Interface edits to a minibinder against a Pseudomonadota glutaredoxin

The binder covers a patch of helices and loops on a glutaredoxin from Pseudomonadota, where aromatic rings and prolines lie among polar and positively charged side chains. All structures and binding outcomes described here are model outputs rather than measurements.

Target sequence: MSRSVLDQSCIHPSAVSSVGGGYQETLNEVQQALAENSIVVVGMAQNPFCRKARQQLQKSGHSFCDLSYGSYFSQWHRRLAIKLWSGWPSLPMVFVNGVLIGGANELQALASSGELDTLLSDKK

Starting binder, 86 residues: GLSYEELLERVRRVIRRFARELKKEGVELSEPIIEMLAEELASLIAYNPSYSVKEIIKDFFKDVLDELGLDREKTKKVIKGFFNLR

Predicted structure:
Amino acid sequence: MSRSVLDQSCIHPSAVSSVGGGYQETLNEVQQALAENSIVVVGMAQNPFCRKARQQLQKSGHSFCDLSYGSYFSQWHRRLAIKLWSGWPSLPMVFVNGVLIGGANELQALASSGELDTLLSDKK
Amino acid sequence: GLSYEELLERVRRVIRRFARELKKEGVELSEPIIEMLAEELASLIAYNPSYSVKEIIKDFFKDVLDELGLDREKTKKVIKGFFNLR
């Protein structure tokens, strides 16, 4: 099952470079972090659910890469580009072994079930 | 329940009420900022349905006020006016 995405044939060539909201260097930074870290949190300076996800990971003792893009008054379009890229509509975005698991609620569920520890012990 | 468009419209009204309280204290939010704040708050509510809407709103405005850097007396007046306390 895949999410609906506008077919590339329905995008005029002059618009192609603007599709996805831009910020390719930010997307490259996120993807590099995914390649280098078992856990990556993509979020922002504010947002109580970003704080919740970080606190959960800090308490767990697992190391993680914390990528933070702006606040309620800045970097909206950068965060939009990340959402368009991942398809996840909110922050935080939590990745485990390069796989998007969701946000703070999904992280809490994985941690509570013991599945987070299982995923991290599976190194290969 | 509410569609996202209906939620966003309600949130815009909440943000505009908050903005009116800020204006009384000399802080004016531009229309683009009001719209962006509304979108942020609507997203917090829409994508965290197991959490109290009232608490999400309180945490959101606390964070916004903290970022604006208002002194304590102005912050108190905005909160009091927005929540219609006393």
């Amino acid at each position: 099952m895949s999410r609906s995405v506008l077919d590339q044939s329905c995008i005029h060539p002059s618009a192609v470079s603007s599709v996805g909201g831009g910020y390719q260097e930010t997307l490259n930074e996120v993807q590099q972090a995914l390649a280098e870290n078992s856990i990556v949190v993509v979020g922002m300076a504010q947002n109580p659910f970003c704080r919740k996800a970080r606190q959960q990971l800090q308490k767990s003792g697992h190391s993680f890469c914390d990528l933070s893009y702006g606040s309620y008054f800045s970097q909206w379009h950068r965060r939009l580009a990340i959402k368009l890229w991942s398809g996840w509509p909110s922050l935080p975005m939590v990745f485990v072994n390069g796989v998007l698991i969701g946000g703070a609620n999904e992280l809490q569920a994985l941690a509570s079930s013991g599945e987070l520890d299982t995923l991290l012990s599976d190194k290969k | 329940g509410l569609s996202y468009e209906e939620l966003l419209e309600r949130v815009r009204r909440v943000i505009r009420r908050f903005a009116r309280e800020l204006k009384k204290e000399g802080v004016e939010l531009s229309e683009p900022i009001i719209e962006m704040l509304a979108e942020e708050l609507a997203s917090l509510i829409a994508y965290n349905p197991s959490y109290s809407v009232k608490e999400i709103i309180k945490d959101f405005f606390k964070d916004v006020l903290d970022e604006l850097g208002l002194d304590r007396e102005k912050t108190k007046k905005v909160i009091k006016g927005f929540f219609n306390l006393r």

The binder's second helix sets I33 and L37 against target F73, M36 against target W76, and E40 between target Y72 and R79. Further along, binder L44 covers target P48 and F49, and binder Y47 meets target P89 and S90. The following loop also touches target F49, and the third helix runs back toward target Y72 and F73. Each mutant is made from and compared with the parent, the best design up to that point.

With Y47F and N48Q, predicted binding is greatly reduced. Binder F47 still rests on target P89 and S90, and Q48 in the loop stays on target F49, but the longer amide loses the hydrogen bond to target N105. That loss or the missing tyrosine hydroxyl may be responsible, despite new hydrogen bonds elsewhere.

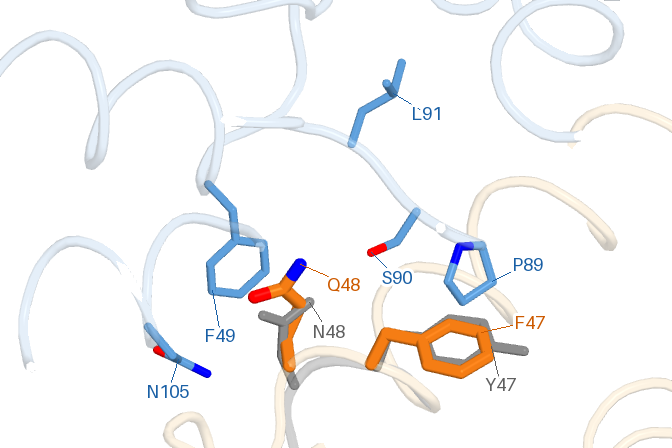
Y47F and N48Q, with old side chains in gray, new ones in orange, and target F49, P89, S90 and N105 in blue. The close-ups each come from a single predicted structure, whose polar contacts are dashed; only those that persist from model to model count as bonds in the text.

The E40V and N48P mutant is predicted to bind much more weakly, and it cannot be placed reliably on the target. Valine cannot reproduce the salt bridge from binder E40 to target R79, while proline removes the amide that bonds to target N105 and may distort the loop.

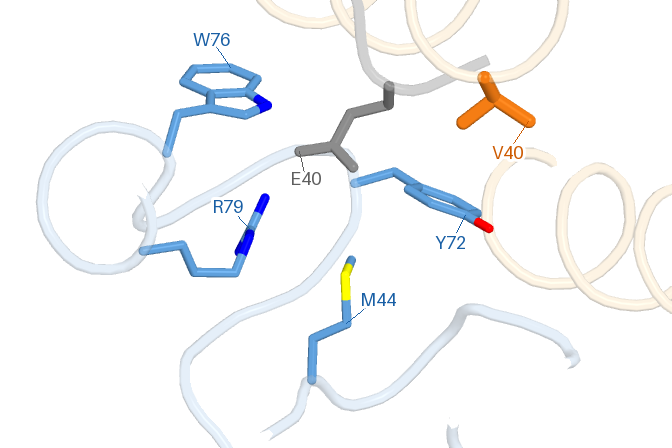
E40V, overlaid on the parent's pose, beside target Y72, W76 and R79.

Combining M36P with N48S is computed to be unfavorable. Binder P36 keeps the contact with target W76, although proline tends to disrupt a helix. The short S48 still touches target F49 but no longer bonds to target N105, and binder Y51 loses its contact with target K52.

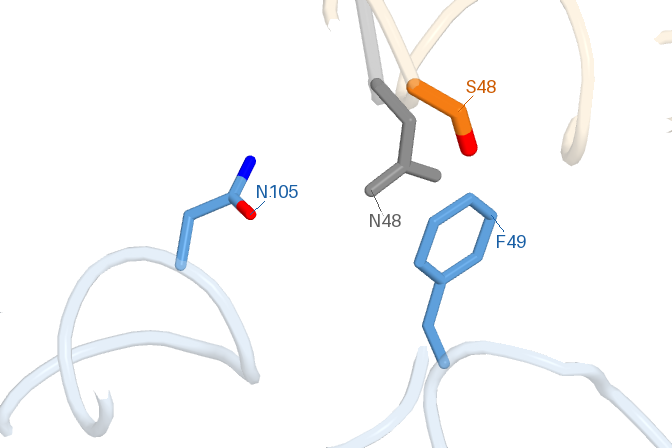
N48S beside target F49 and N105.

Y47W, D63W and E67N together make predicted binding far weaker, with no dependable pose. In the parent's third helix, D63 pairs with target R51 and E67 hydrogen-bonds to target S71. Removing both charges while adding two bulky rings plausibly spoils the fit.

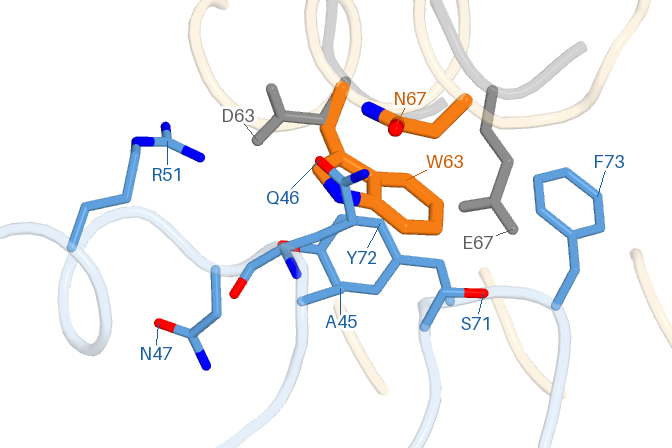
D63W and E67N, overlaid on the parent's pose, with target Q46, R51, S71, Y72 and F73.

The mutant carrying F60W and D63T is far inferior by the score, and its placement is uncertain. Both original side chains lie against target Y72. Tryptophan may crowd that ring, and neutral threonine cannot form the salt bridge to target R51.

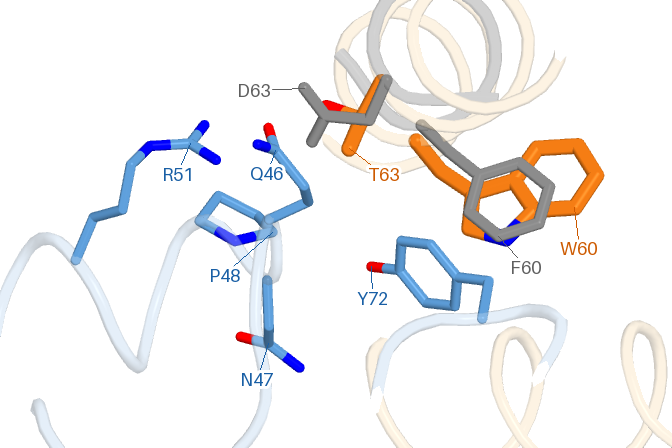
F60W and D63T near target Q46, P48, R51 and Y72.

With I33Q and M36N, predicted binding is improved, and this mutant becomes the parent. The two amides on the second helix keep the old contacts, Q33 with target F73 and N36 with target W76. Binder L29 now also reaches target F73, and binder L37 reaches target Y72. Polar side chains may suit this edge of the aromatic patch, although the effects of the two edits cannot be separated.

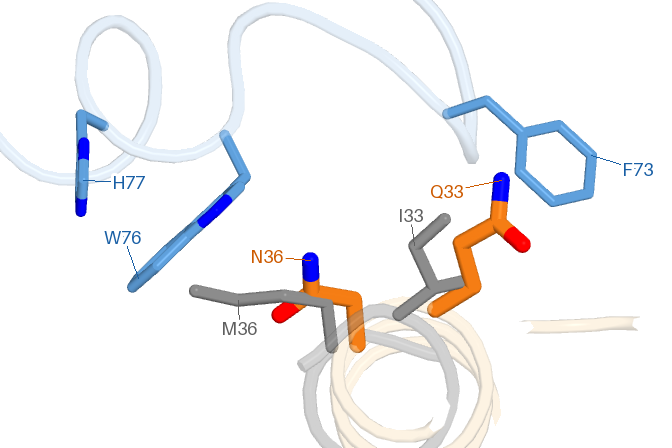
I33Q and M36N beside target F73, W76 and H77.

Y47E with Y51W is computed to be strongly unfavorable. Binder E47 remains on target P89 and S90, and W51 preserves the loop's contacts with target F49, K52 and N105, but binder L44 leaves target P48. Replacing a ring with a carboxylate next to a proline may be costly, though the largely intact contacts explain little.

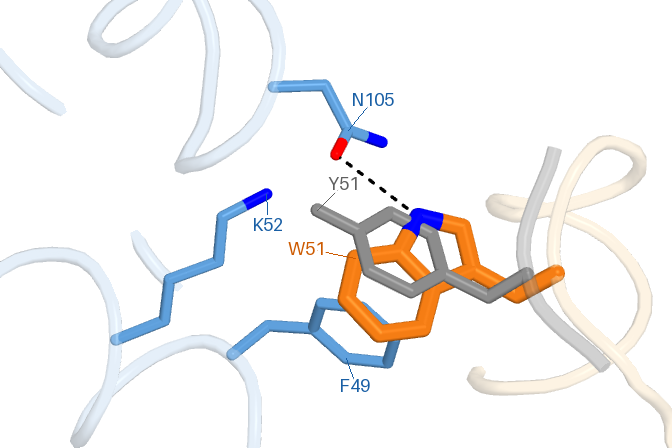
Y51W with target F49, K52 and N105.

For L37M and L44F, predicted binding is much weaker, and no reliable complex emerges. In the parent, L37 fits against target Y72 and F73, and L44 against target P48 and F49. A rigid phenyl ring may be too bulky at binder position 44, and methionine may fill position 37 less well than branched leucine.

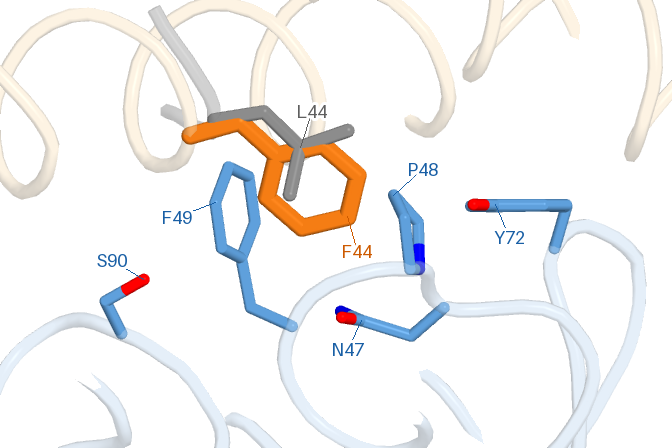
L44F among target P48, F49, Y72 and S90.

E40Y, V64I and D66N greatly reduce predicted binding. Binder Y40 trades the salt bridge with target R79 for a hydrogen bond to target N47, and binder L44 loses target P48. On the third helix, I64 keeps target Y72 and F73, and N66 only grazes target Q46, as before. The contact changes point toward binder position 40 without isolating it.

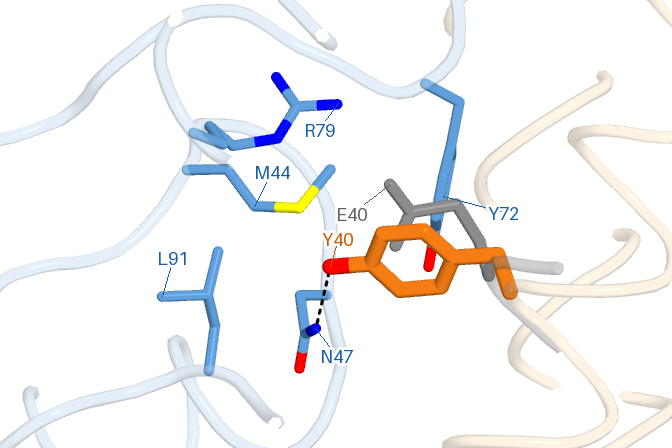
E40Y near target M44, N47, Y72 and R79.

N36D, D63E and E67Q leave the mutant far inferior by the score, without a trustworthy pose. They put a charge beside target W76, lengthen the acid that pairs with target R51, and neutralize the glutamate that bonds to target S71 and the backbone of target Y72. Each edit is chemically modest, so at least one of these sites appears sensitive to exact length or charge.

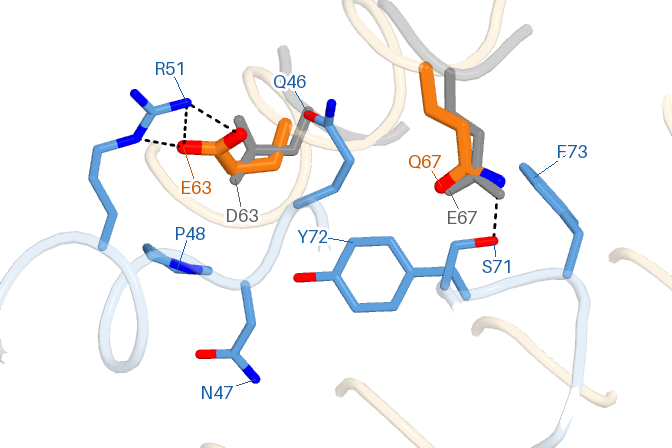
D63E and E67Q with target Q46, R51, S71, Y72 and F73.

The N36S and L37M mutant is predicted to bind far more weakly. Binder S36 stays on target W76 and gains a hydrogen bond to the backbone of target Y72, while binder E67 loses its own bond to that backbone. Binder M37 keeps target F73 but loses target Y72. Both mutants containing L37M fare poorly, suggesting that leucine's shape matters here.

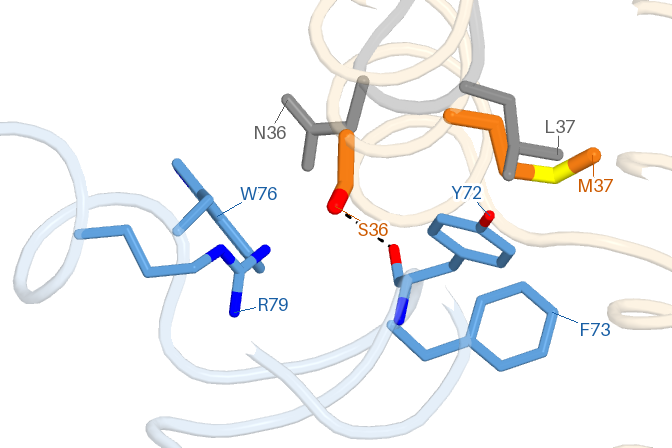
N36S and L37M beside target Y72, F73, W76 and R79.

With E40D, L44M and K76R, predicted binding is stronger, and all three edits pass into the parent. The shorter binder D40 gives up target R79 and M44 but keeps target Y72 and hydrogen-bonds to target W76, which also gains contacts with binder E39 and the backbone of binder N36. Binder M44 still covers target P48 and F49, while binder R76, on the fourth helix, makes no lasting contact. A closer fit around the tryptophan or methionine's flexibility may explain the gain.

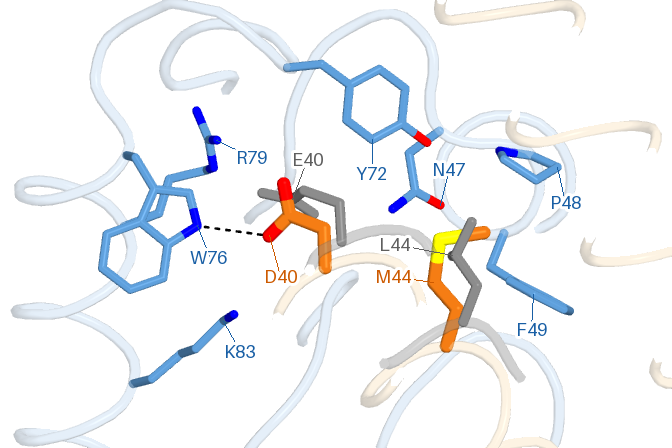
E40D and L44M among target P48, F49, Y72, W76 and R79.

I56L, D63V and E67F are computed to be highly unfavorable together, and the binding mode is unresolved. Leucine reshapes a contact with target F49, and valine removes the partner of target R51. Phenylalanine cannot supply the hydrogen bonds from binder E67 to target S71 and the backbone of target Y72 and F73. The lost acids are the likelier cause.

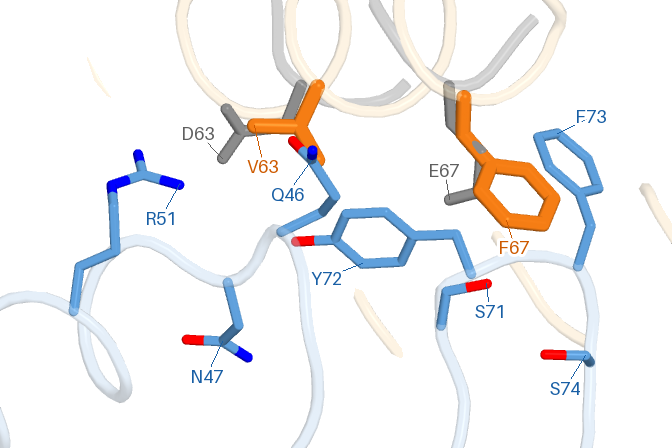
D63V and E67F, overlaid on the parent's pose, near target R51, S71, Y72 and F73.

With G1S and K80E, predicted binding is essentially unchanged, and the parent is retained. Neither the binder's first residue nor position 80 on its fourth helix engages the target consistently, before or after the edits.

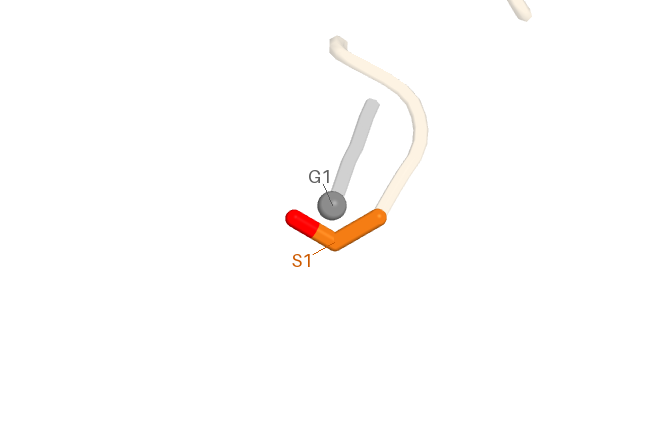
G1S, with no target residue close enough to be drawn.

The E39P, E67Y and L68D mutant is predicted to bind much more weakly and has no well-defined placement. Proline may kink the second helix where it meets target W76, and tyrosine replaces the carboxylate bonded to the target loop from S71 to F73. Aspartate puts a charge where leucine lay against target F73.

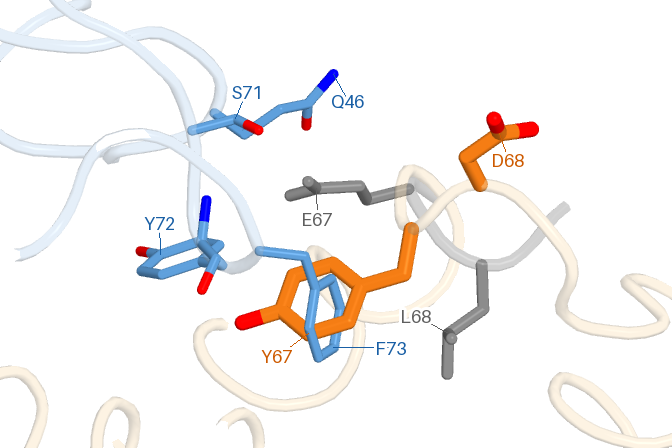
E67Y and L68D, overlaid on the parent's pose, with target Q46, S71, Y72 and F73.

Y47L, D59N and L68F sharply reduce predicted binding. Binder L47 keeps target P89 and S90 and adds target W88, while binder F68 stays on target F73 and binder N59 now only brushes target P48. The second helix loses several contacts with target W76 and forms new ones with target K83, P89 and S90, apparently a poor exchange.

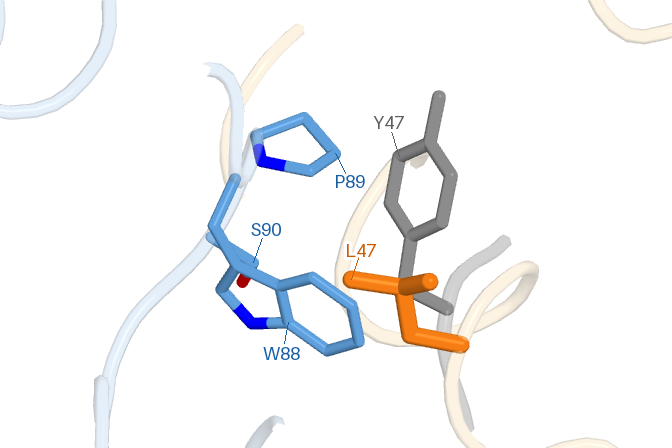
Y47L beside target W88, P89 and S90.

F60M with L65A leaves predicted binding about the same, so the parent stays. Binder M60 takes over the phenyl ring's contact with target Y72, and position 65 has no persistent contact in either form. Binder S43 and Y47 gain target S90 and W88, respectively, perhaps offsetting the lost hydrogen bond from the binder N36 backbone to target W76.

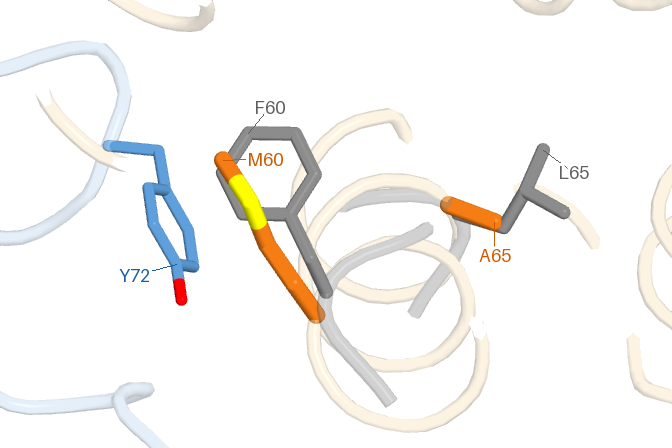
F60M and L65A with target Y72.

The D59E and F60M mutant is predicted to bind more tightly and becomes the parent. On the third helix, E59 keeps target P48 and adds a salt bridge to target K52, while M60 again rests on target Y72. Because F60M brings no clear gain alongside L65A, glutamate's longer reach is the likelier source, although D59E is not tested alone.

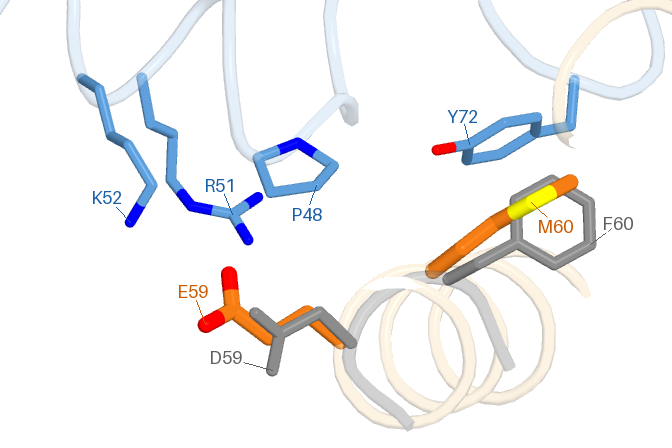
D59E and F60M with target P48, R51, K52 and Y72.

With N36Y and L68F, predicted binding is reduced. Binder Y36 extends from target W76 to target H77, and binder F68 remains on target F73. Packing against target S71, W88 and S90 loosens elsewhere, so the larger rings may shift the binder unfavorably despite new hydrogen bonds.

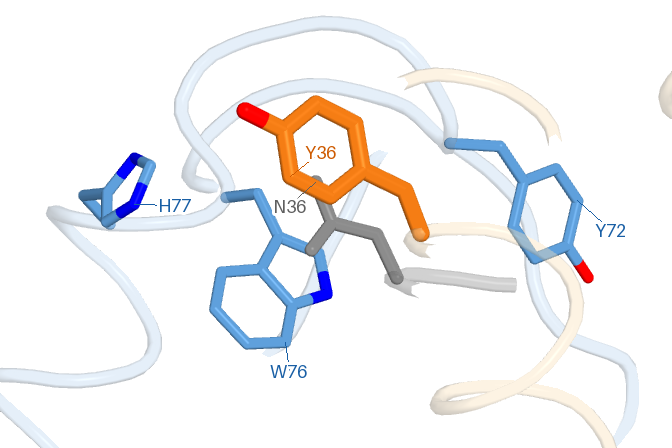
N36Y beside target Y72, W76 and H77.

The best design carries I33Q, M36N, E40D, L44M, D59E, F60M and K76R. Its predicted binding is far stronger than that of the starting binder, and its interface is modelled with confidence.

Final binder: GLSYEELLERVRRVIRRFARELKKEGVELSEPQIENLAEDLASMIAYNPSYSVKEIIKEMFKDVLDELGLDREKTRKVIKGFFNLR

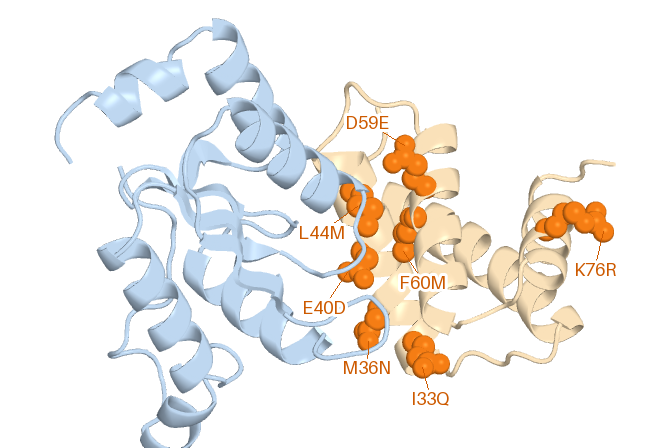
The final complex, with the target in pale blue, the binder in pale orange, and side chains that differ from the start as orange spheres.

The predictions favor a binder that covers the target's exposed rings with moderately sized nonpolar side chains: L37, M60, V64 and L68 around target Y72 and F73, and M44 and I56 on target F49. They favor keeping binder Y47 on the target loop from W88 to S90, with binder N48 and Y51 beside target F49. At the edges, they prefer amides at binder positions 33 and 36, an acid at 40, and three well-placed carboxylates: E59 for target K52, D63 for target R51, and E67 for target S71 and the adjoining backbone. They argue against prolines in the second helix, bulkier rings at binder positions 36, 44, 60 and 68, and replacing binder L37, Y47, N48, D63 or E67. Because every mutant combines edits, these preferences for individual positions remain inferences.